User: How can a nanobody cover a greasy patch while accommodating the polar and charged groups around it? That is the problem at this site on a PilZ domain-containing protein from Pseudomonadota.

Target: MSTPYPNLKPVLVELRLDEVDSRGGAVAEMIASTARPMALSISPELMWYGFVLNDRGITRITPGTRAHCTISFINHDGAKEVFPCGRVAAFGDGSSTKGLIRIIRFD

Starting nanobody: QLQLVESGGGLVQAGGSMRLSCAASGFGKYTPMGWHRQAPGKQRELVAKILLEATDYDDSVKGRFTISRDNTKNTVYLQMNSLKVEDTAVYYCAAYLIKGLGFPTYWGQGTQVTVSS

Modelled complex:
């Protein structure tokens, strides 16, 4: 079975989805087909890097849980320059954060 | 109440060290925080930013200044080593609300740092 976005480069990560976002709102379940999360970099600029869940088995992530899964950044090369392996970053929807992403391996 | 309060500024000799603190009441761990400075006659400029494990520094302070954050105390620090006369400025703590891109949304009142030769 192929990944949902087979033409995008895979990145192995740990995603931790919070129950409550940075504005105090309840976090919705993250569904691979519709979720358009963004990881936040502060260097060299404060910038959001969009990504998608791109995993063969994981199609949803429940608030308050974590998953080892494959994602893909829309701008893979740009993200690779600013998110080093082992680094924990915040992710969200561009107006609030709802979780943490740790890069395990760019492929 | 959202509030940023700087402390720790003062007079220091060139080559010396100083630590600034910013009490960041009401700001959570996911809010990017930073330090900016304004020397006489100059525009306010970025010194350092921090969010979680990520930091960023202006080239003029890399290797000499360290930004850090203690989320349990809601405090952001700027450790300044090897100070130069050129580091003389008012230092401002800043918060970046993530709706805005790249610009601090909230500022402290500032603390004066004066480096004498």
């Amino acid at each position: 079975m192929s990944t949902p976005y087979p033409n995008l480069k895979p990145v192995l990560v740990e995603l931790r989805l919070d129950e409550v976002d940075s504005r105090g709102g309840a976090v919705a379940e993250m569904i691979a087909s519709t979720a358009r999360p963004m990881a936040l970099s502060i260097s060299p600029e404060l910038m959001w890097y969009g990504f998608v869940l791109n995993d063969r088995g994981i199609t949803r992530i429940t608030p308050g849980t974590r998953a080892h899964c494959t994602i893909s950044f829309i701008n893979h090369d740009g993200a690779k320059e600013v998110f080093p392996c082992g680094r924990v970053a915040a992710f969200g929807d561009g107006s609030s954060t709802k979780g943490l992403i740790r890069i395990i391996r760019f492929d | 109440q959202l509030q940023l309060v700087e402390s720790g500024g003062g007079l220091v000799q060139a080559g010396g060290s100083m630590r600034l603190s910013c009490a960041a009441s009401g700001f959570g761990k996911y809010t990017p925080m930073g330090w900016h400075r304004q020397a006489p006659g100059k525009q306010r400029e970025l010194v350092a930013k921090i969010l979680l494990e990520a930091t960023d520094y202006d080239d003029s302070v890399k290797g000499r200044f360290t930004i850090s954050r203690d989320n349990t105390k809601n405090t952001v620090y700027l450790q300044m080593n090897s100070l130069k006369v050129e580091d003389t400025a008012v230092y401002y703590c800043a918060a970046y609300l993530i709706k805005g891109l790249g610009f601090p949304t909230y500022w402290g009142q500032g603390t004066q740092v004066t480096v004498s030769s």

Advisor: Burying nonpolar surface is favorable when the shapes match, but polar groups taken out of water need new partners. Here, binder P32 and L51 rest against target L40 and I42, binder L52 against target A89 and A90, and binder I98 against target W48 and S95. Binder Y30 and D56 hydrogen-bond to target D18 and S43, while binder K49 and E53 bond to the target backbone at I42 and V88.

All structures and changes in binding here come from computation, not experiment. Numbering runs sequentially along each chain, without an antibody scheme. Each step modifies the working design, the best one so far.

User: What does P32->W do in CDR1?

Advisor: Computed binding goes down sharply. The proline sits against target L40, I42 and L46, whereas the tryptophan variant has no reliable bound arrangement. Its double ring is probably too large for the space. P32 stays.

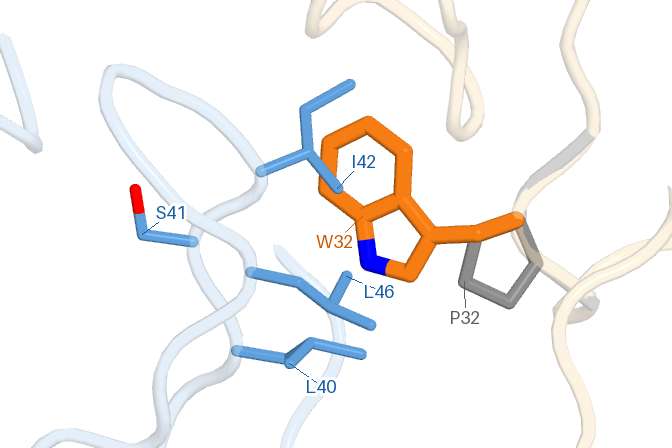
P32->W is laid onto the earlier pose, with the old side chain gray, the new one orange, and target L40, S41, I42 and L46 blue. The close-ups each come from a single predicted structure, whose polar contacts are dashed; a bond that most other predictions lack is treated as absent in the text.

User: And P32->E?

Advisor: The predicted effect is strongly negative, again without a dependable pose. Glutamate would put a charge among the same three nonpolar side chains, likely losing water without gaining a partner. The swap is dropped.

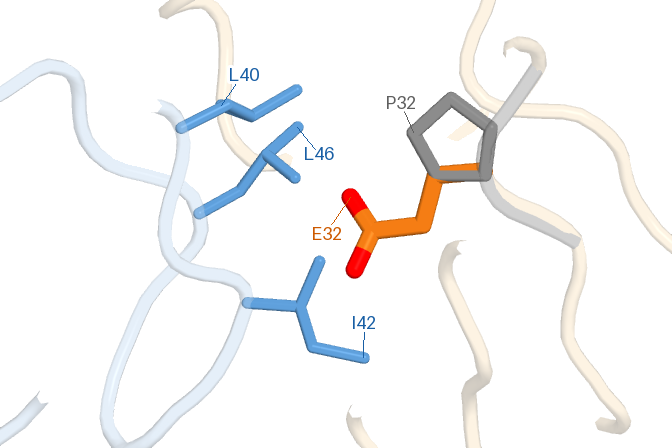
P32->E is overlaid on the earlier pose beside target L40, I42 and L46.

User: What about I50->P in CDR2?

Advisor: Predicted binding is far weaker. I50 only grazes target I42, so that contact hardly explains why the variant cannot be placed with confidence. Proline lacks a backbone NH and may distort the strand supporting binder K49 and L51. I50 stays.

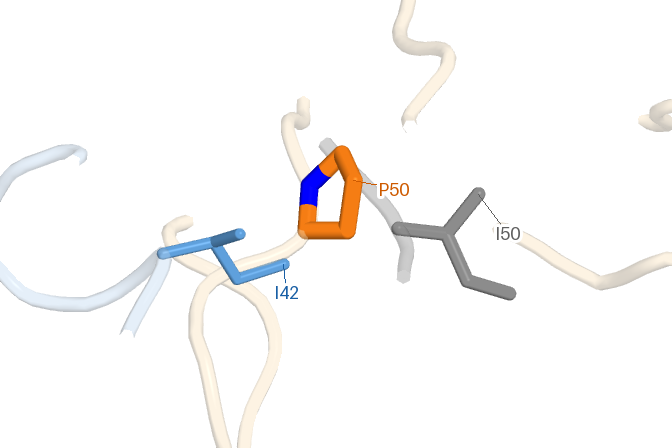
I50->P is superimposed on the earlier pose near target I42.

User: How does K99->S fare in CDR3?

Advisor: Computed binding goes up. Lysine merely brushes target G94 and S95, while serine settles against S95. A small polar group may fit this loop more comfortably, though the change in contact is modest. S99 enters the working design.

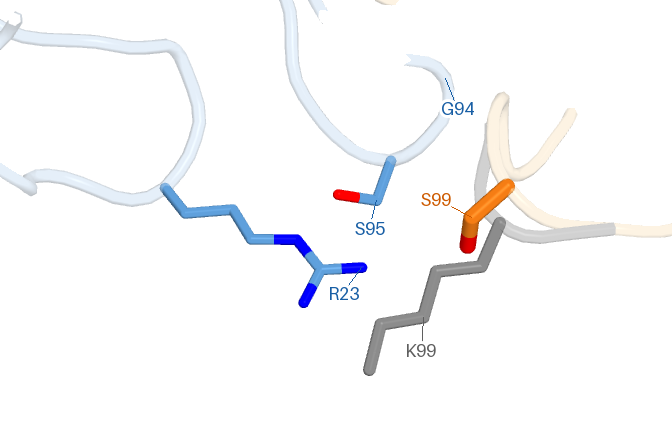
K99->S is shown with target R23, G94 and S95.

User: What happens with L52->M?

Advisor: It is predicted to impair binding, so L52 stays. Leucine contacts target A89, A90 and L100; methionine keeps only L100, and binder E53 loses its hydrogen bond to the target V88 backbone. Leucine's branched shape may hold CDR2 against this strand better than a flexible chain does.

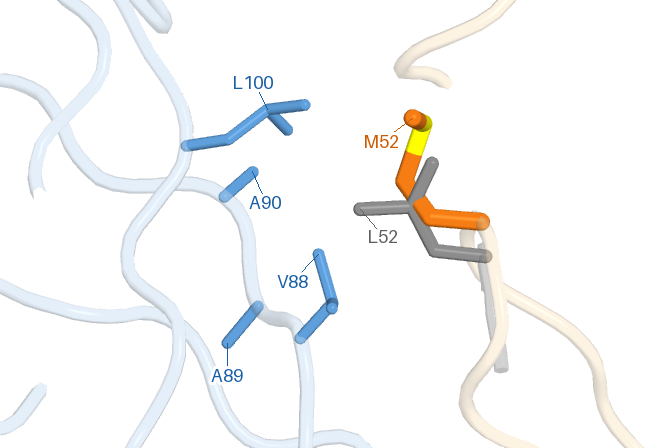
L52->M appears beside target V88, A89, A90 and L100.

User: And the pair E53->R/S99->T?

Advisor: Predicted binding is about the same, and neither swap is kept. Arginine gives up glutamate's contacts with target R87 and V88, including the backbone bond, and finds no lasting partner. Threonine trades target S95 for L46 and W48, hydrogen-bonding to the latter, while binder I98 loses its backbone bond to W48 and its packing on W48 and S95. Gains and losses may cancel.

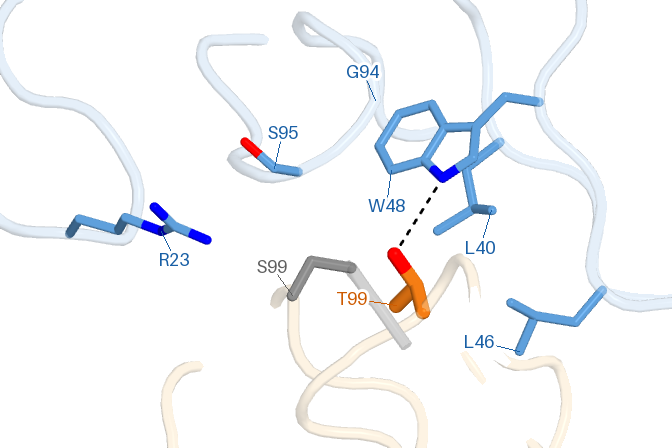
S99->T is shown among target R23, L40, L46, W48, G94 and S95.

User: What does L51->V do?

Advisor: Computed binding falls steeply. Leucine reaches from CDR2 to target L40 and I42, but with valine no convincing pose emerges. The shorter side chain, branched near the backbone, may fail to span the gap. L51 remains.

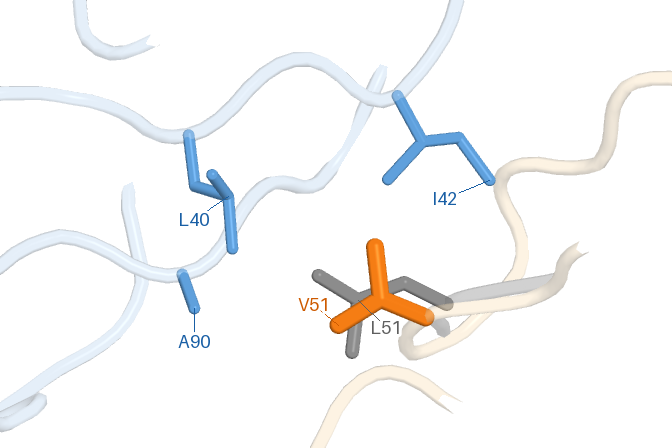
L51->V is drawn with target L40, I42 and A90.

User: And L51->W?

Advisor: The predicted effect is strongly negative, and the swap is discarded. Leucine's packing on target L40 and I42 gives way to an uncertain placement. Tryptophan is also hydrophobic, so its broad, rigid shape is a plausible cause.

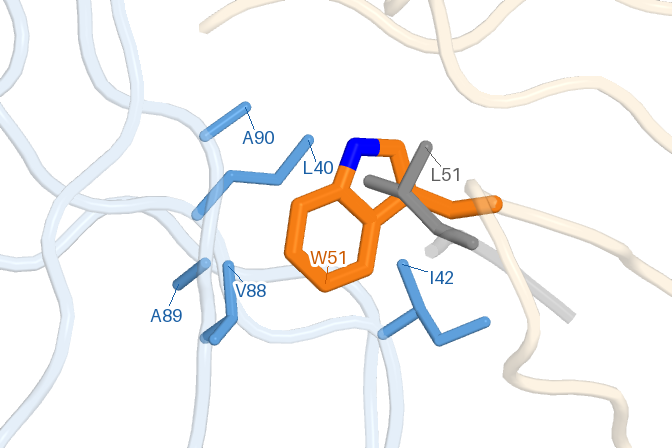
L51->W appears with target L40, I42, V88, A89 and A90.

User: What comes of P32->V/Y96->M?

Advisor: Predicted binding is stronger, and both swaps join the working design. P32 by now rests only on target L46; valine reaches I42 as well. Binder Y96 has no persistent contact, and methionine just skims target L46. Meanwhile, binder F103 gains target L40 and L46, although binder I98 loses its backbone bond to target W48. The nonpolar patch seems better covered, but neither swap can be credited alone.

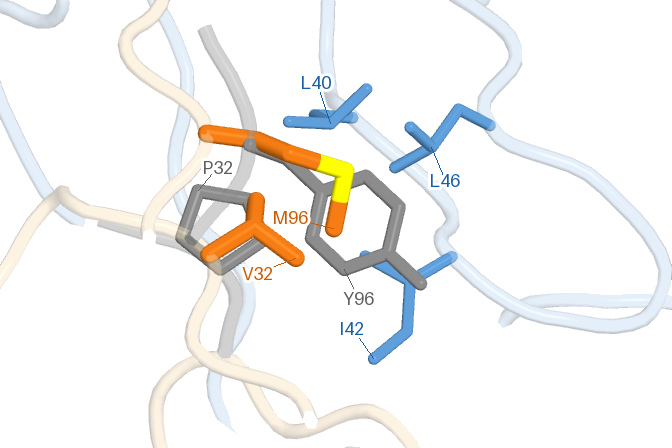
P32->V/Y96->M is shown against target L40, I42 and L46.

User: What about L51->F?

Advisor: It is predicted to impair binding severely. Phenylalanine keeps target I42 but exchanges L40 for A90, and binder E53 loses its bond to the target V88 backbone. The ring may displace CDR2 without enough compensation. Leucine is retained.

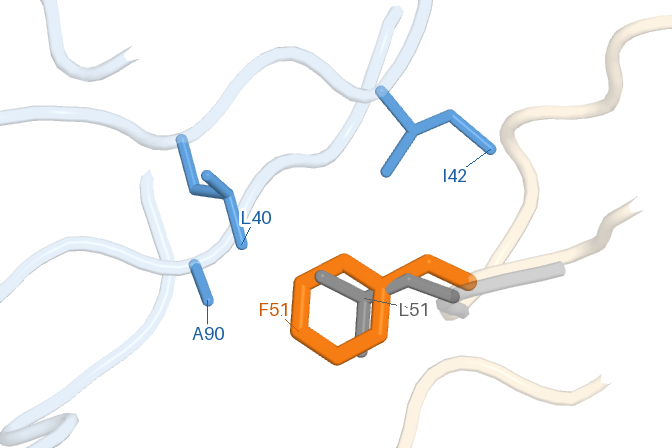
L51->F is pictured beside target L40, I42 and A90.

User: How does L52->N turn out?

Advisor: Predicted binding is much weaker, so L52 stays. Like methionine, asparagine keeps target L100, loses A89 and A90, and costs binder E53 its backbone partner, target V88. Its polar amide is probably a poor match for these nonpolar side chains.

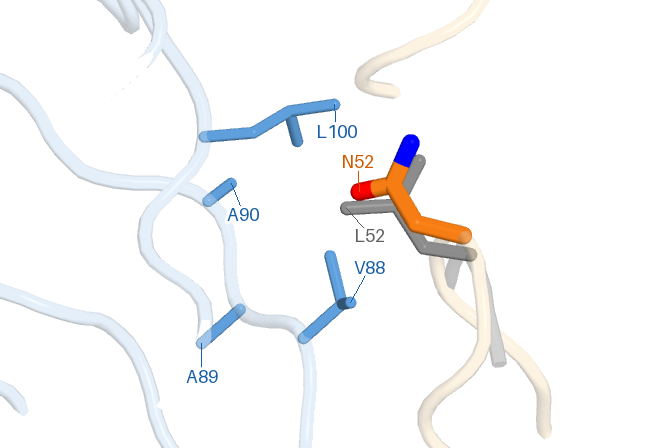
L52->N is drawn near target V88, A89, A90 and L100.

User: And E53->W/D56->Y?

Advisor: The predicted effect is negative, and the pair is set aside. Tryptophan still touches target V88 but loses the backbone bond and the R87 contact. Tyrosine lies against target S43 and P44 without aspartate's hydrogen bond to S43. A new backbone bond between binder G100 and target G94 apparently does not cover these losses; each swap's share is unknown.

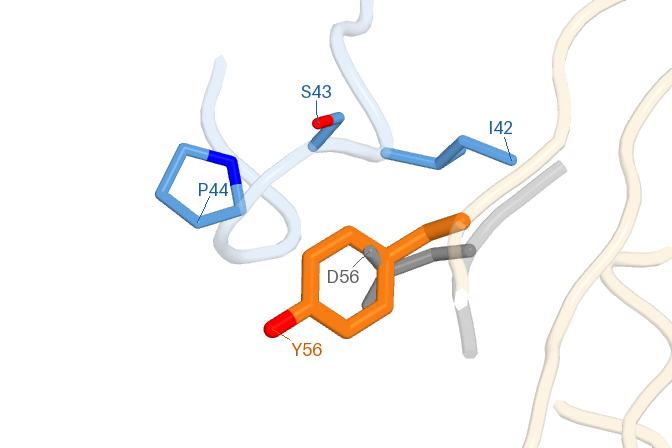
D56->Y is shown with target I42, S43 and P44.

User: What does L51->G do?

Advisor: Computed binding drops a long way. Without a side chain, the position loses target L40 and scarcely meets I42. Binder Y30, L52 and I98 also lose target S22, L100 and L40, respectively, suggesting that the gap loosens the surrounding interface. Binder K29 gains contacts, including a salt bridge to target D18, but the working design keeps leucine.

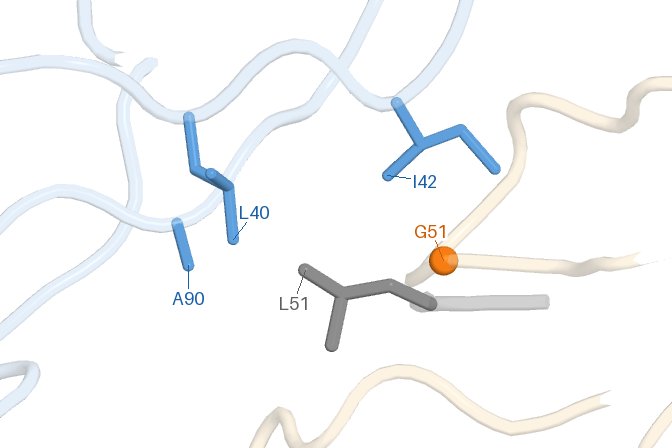
L51->G appears alongside target L40, I42 and A90.

User: What about Y30->D in CDR1?

Advisor: The predicted effect is large and negative. Tyrosine hydrogen-bonds to target D18 and spreads over S22, A90, T97, G99 and L100. Aspartate makes only glancing contacts with target S22, R23, S95 and S96. The nanobody shifts, forming some new contacts, but its L52 leaves target A89 and A90 and its E53 loses the bond to target V88. The ring likely helps position the binder, and Y30 stays.

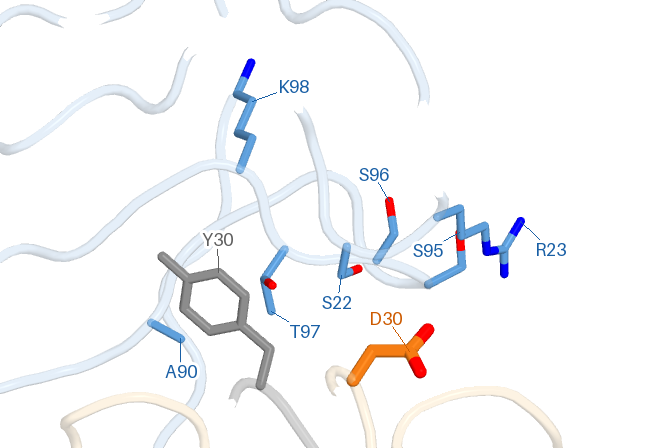
Y30->D is shown among target S22, R23, A90 and S95 through K98.

User: And G100->S in CDR3?

Advisor: Computed binding is essentially unchanged. Either residue only brushes target G94 and S95, so the added hydroxyl seems to find little to do. The binder keeps G100.

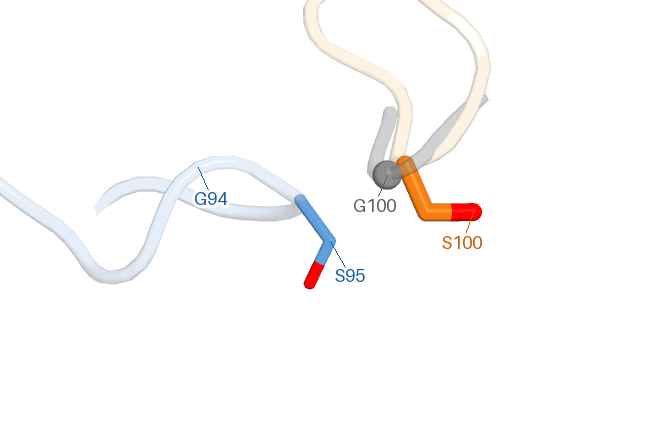
G100->S is drawn beside target G94 and S95.

User: How does A54->V/D56->Q fare?

Advisor: Predicted binding is far weaker, and both swaps are dropped. Valine keeps target I42 and adds R87. Glutamine touches target S43 and P44, replacing the S43 hydrogen bond with one to the P44 backbone. Binder M96 gains target L46, while binder F103 loses target L40. These exchanges do not readily explain so large a decline.

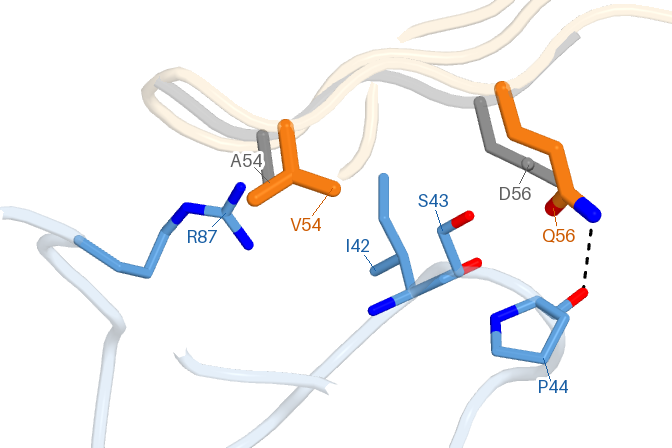
A54->V/D56->Q appears with target I42, S43, P44 and R87.

User: What happens with S99->R?

Advisor: The predicted effect is roughly neutral, so S99 remains. Serine now only skims target R23, G94 and S95. Arginine brings its positive charge near target R23, but binder M96 gains packing on target L46, and binder G100 forms a backbone bond with target G94. Those gains may offset any repulsion.

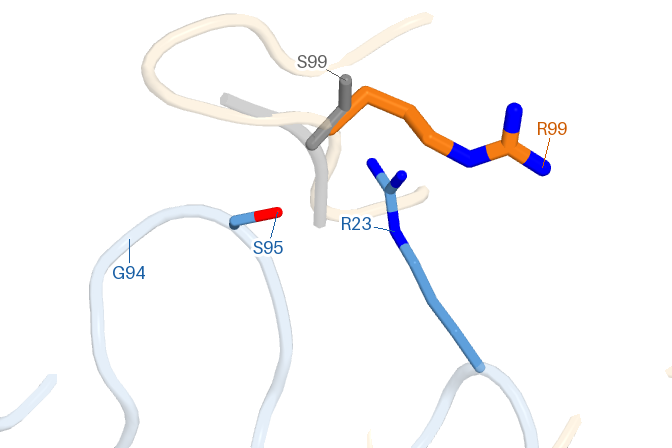
S99->R is pictured near target R23, G94 and S95.

User: And L51->Y?

Advisor: It is predicted to improve binding, and Y51 joins the working design. The side chain leaves target L40 and I42 for A90 and T97, hydrogen-bonding to T97. Binder E53 gains packing on target L100 and a salt bridge to R16, and binder D56 pairs with target R87. In exchange, binder Y30 loses its bond to target D18 and its packing on A90 and L100.

Phenylalanine, tried in the same background, differs only by lacking the hydroxyl. That suggests the bond to target T97 is what makes a ring worthwhile here.

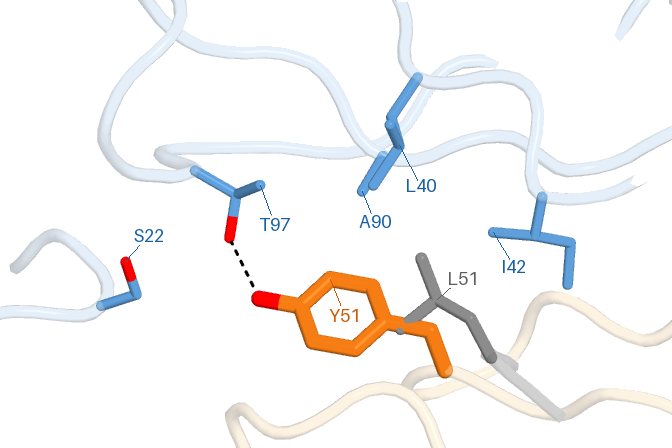
L51->Y is shown with target S22, L40, I42, A90 and T97.

User: What does E53->D/S99->K do?

Advisor: Computed binding goes down greatly, and neither swap is kept. Aspartate loses glutamate's salt bridge to target R16 and contact with L100, only grazing G86, R87 and V88. Lysine, like serine, makes faint contacts, and binder I98 loses target S95. Aspartate may be too short, but lysine is also less favorable than serine in the earlier step, so both could contribute.

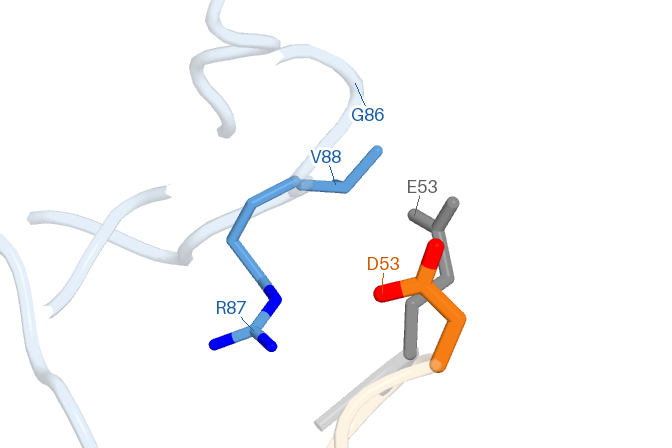
E53->D is shown near target G86, R87 and V88, with the old binder laid onto the new pose.

User: Which design comes out best overall?

Advisor: The one carrying P32->V/L51->Y/Y96->M/K99->S. Its predicted binding is far stronger than the starting nanobody's, with moderate confidence in the modelled interface.

Final nanobody: QLQLVESGGGLVQAGGSMRLSCAASGFGKYTVMGWHRQAPGKQRELVAKIYLEATDYDDSVKGRFTISRDNTKNTVYLQMNSLKVEDTAVYYCAAMLISGLGFPTYWGQGTQVTVSS

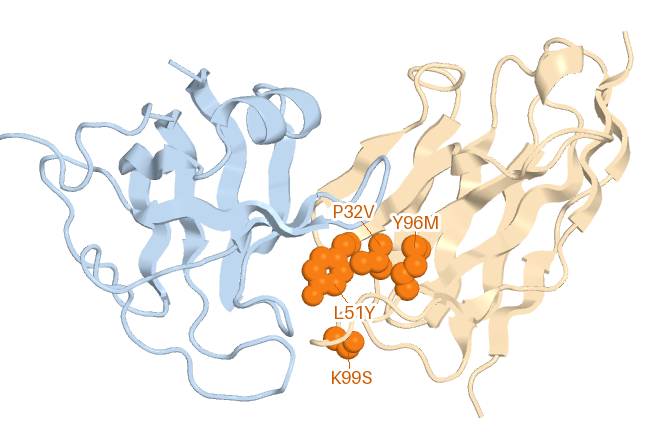
The final complex has the target in pale blue, the binder in pale orange, and side chains changed from the start as orange spheres.

User: What does this target want from a binder?

Advisor: The predictions favor close nonpolar coverage of target L40, L46 and W48, supplied by binder V32, M96, I98 and F103. Beside that patch, they favor tyrosine at binder position 51, lying on target A90 and hydrogen-bonding to T97. Polar partners complete the modelled interface: binder K49 bonds to the target I42 backbone, binder E53 pairs with target R16, and binder D56 meets target S43 and R87. The case for those two acids is less direct, since they change only in paired swaps.

On the binder, the predictions also favor keeping Y30 and L52, though both are tested before Y51 rearranges the contacts. Positions 99 and 100 look more tolerant, with serine preferred to lysine at 99. They argue against great bulk or negative charge at 32, proline at 50, and glycine, valine, phenylalanine or tryptophan at 51, where a ring appears to pay only when it also places a hydrogen bond.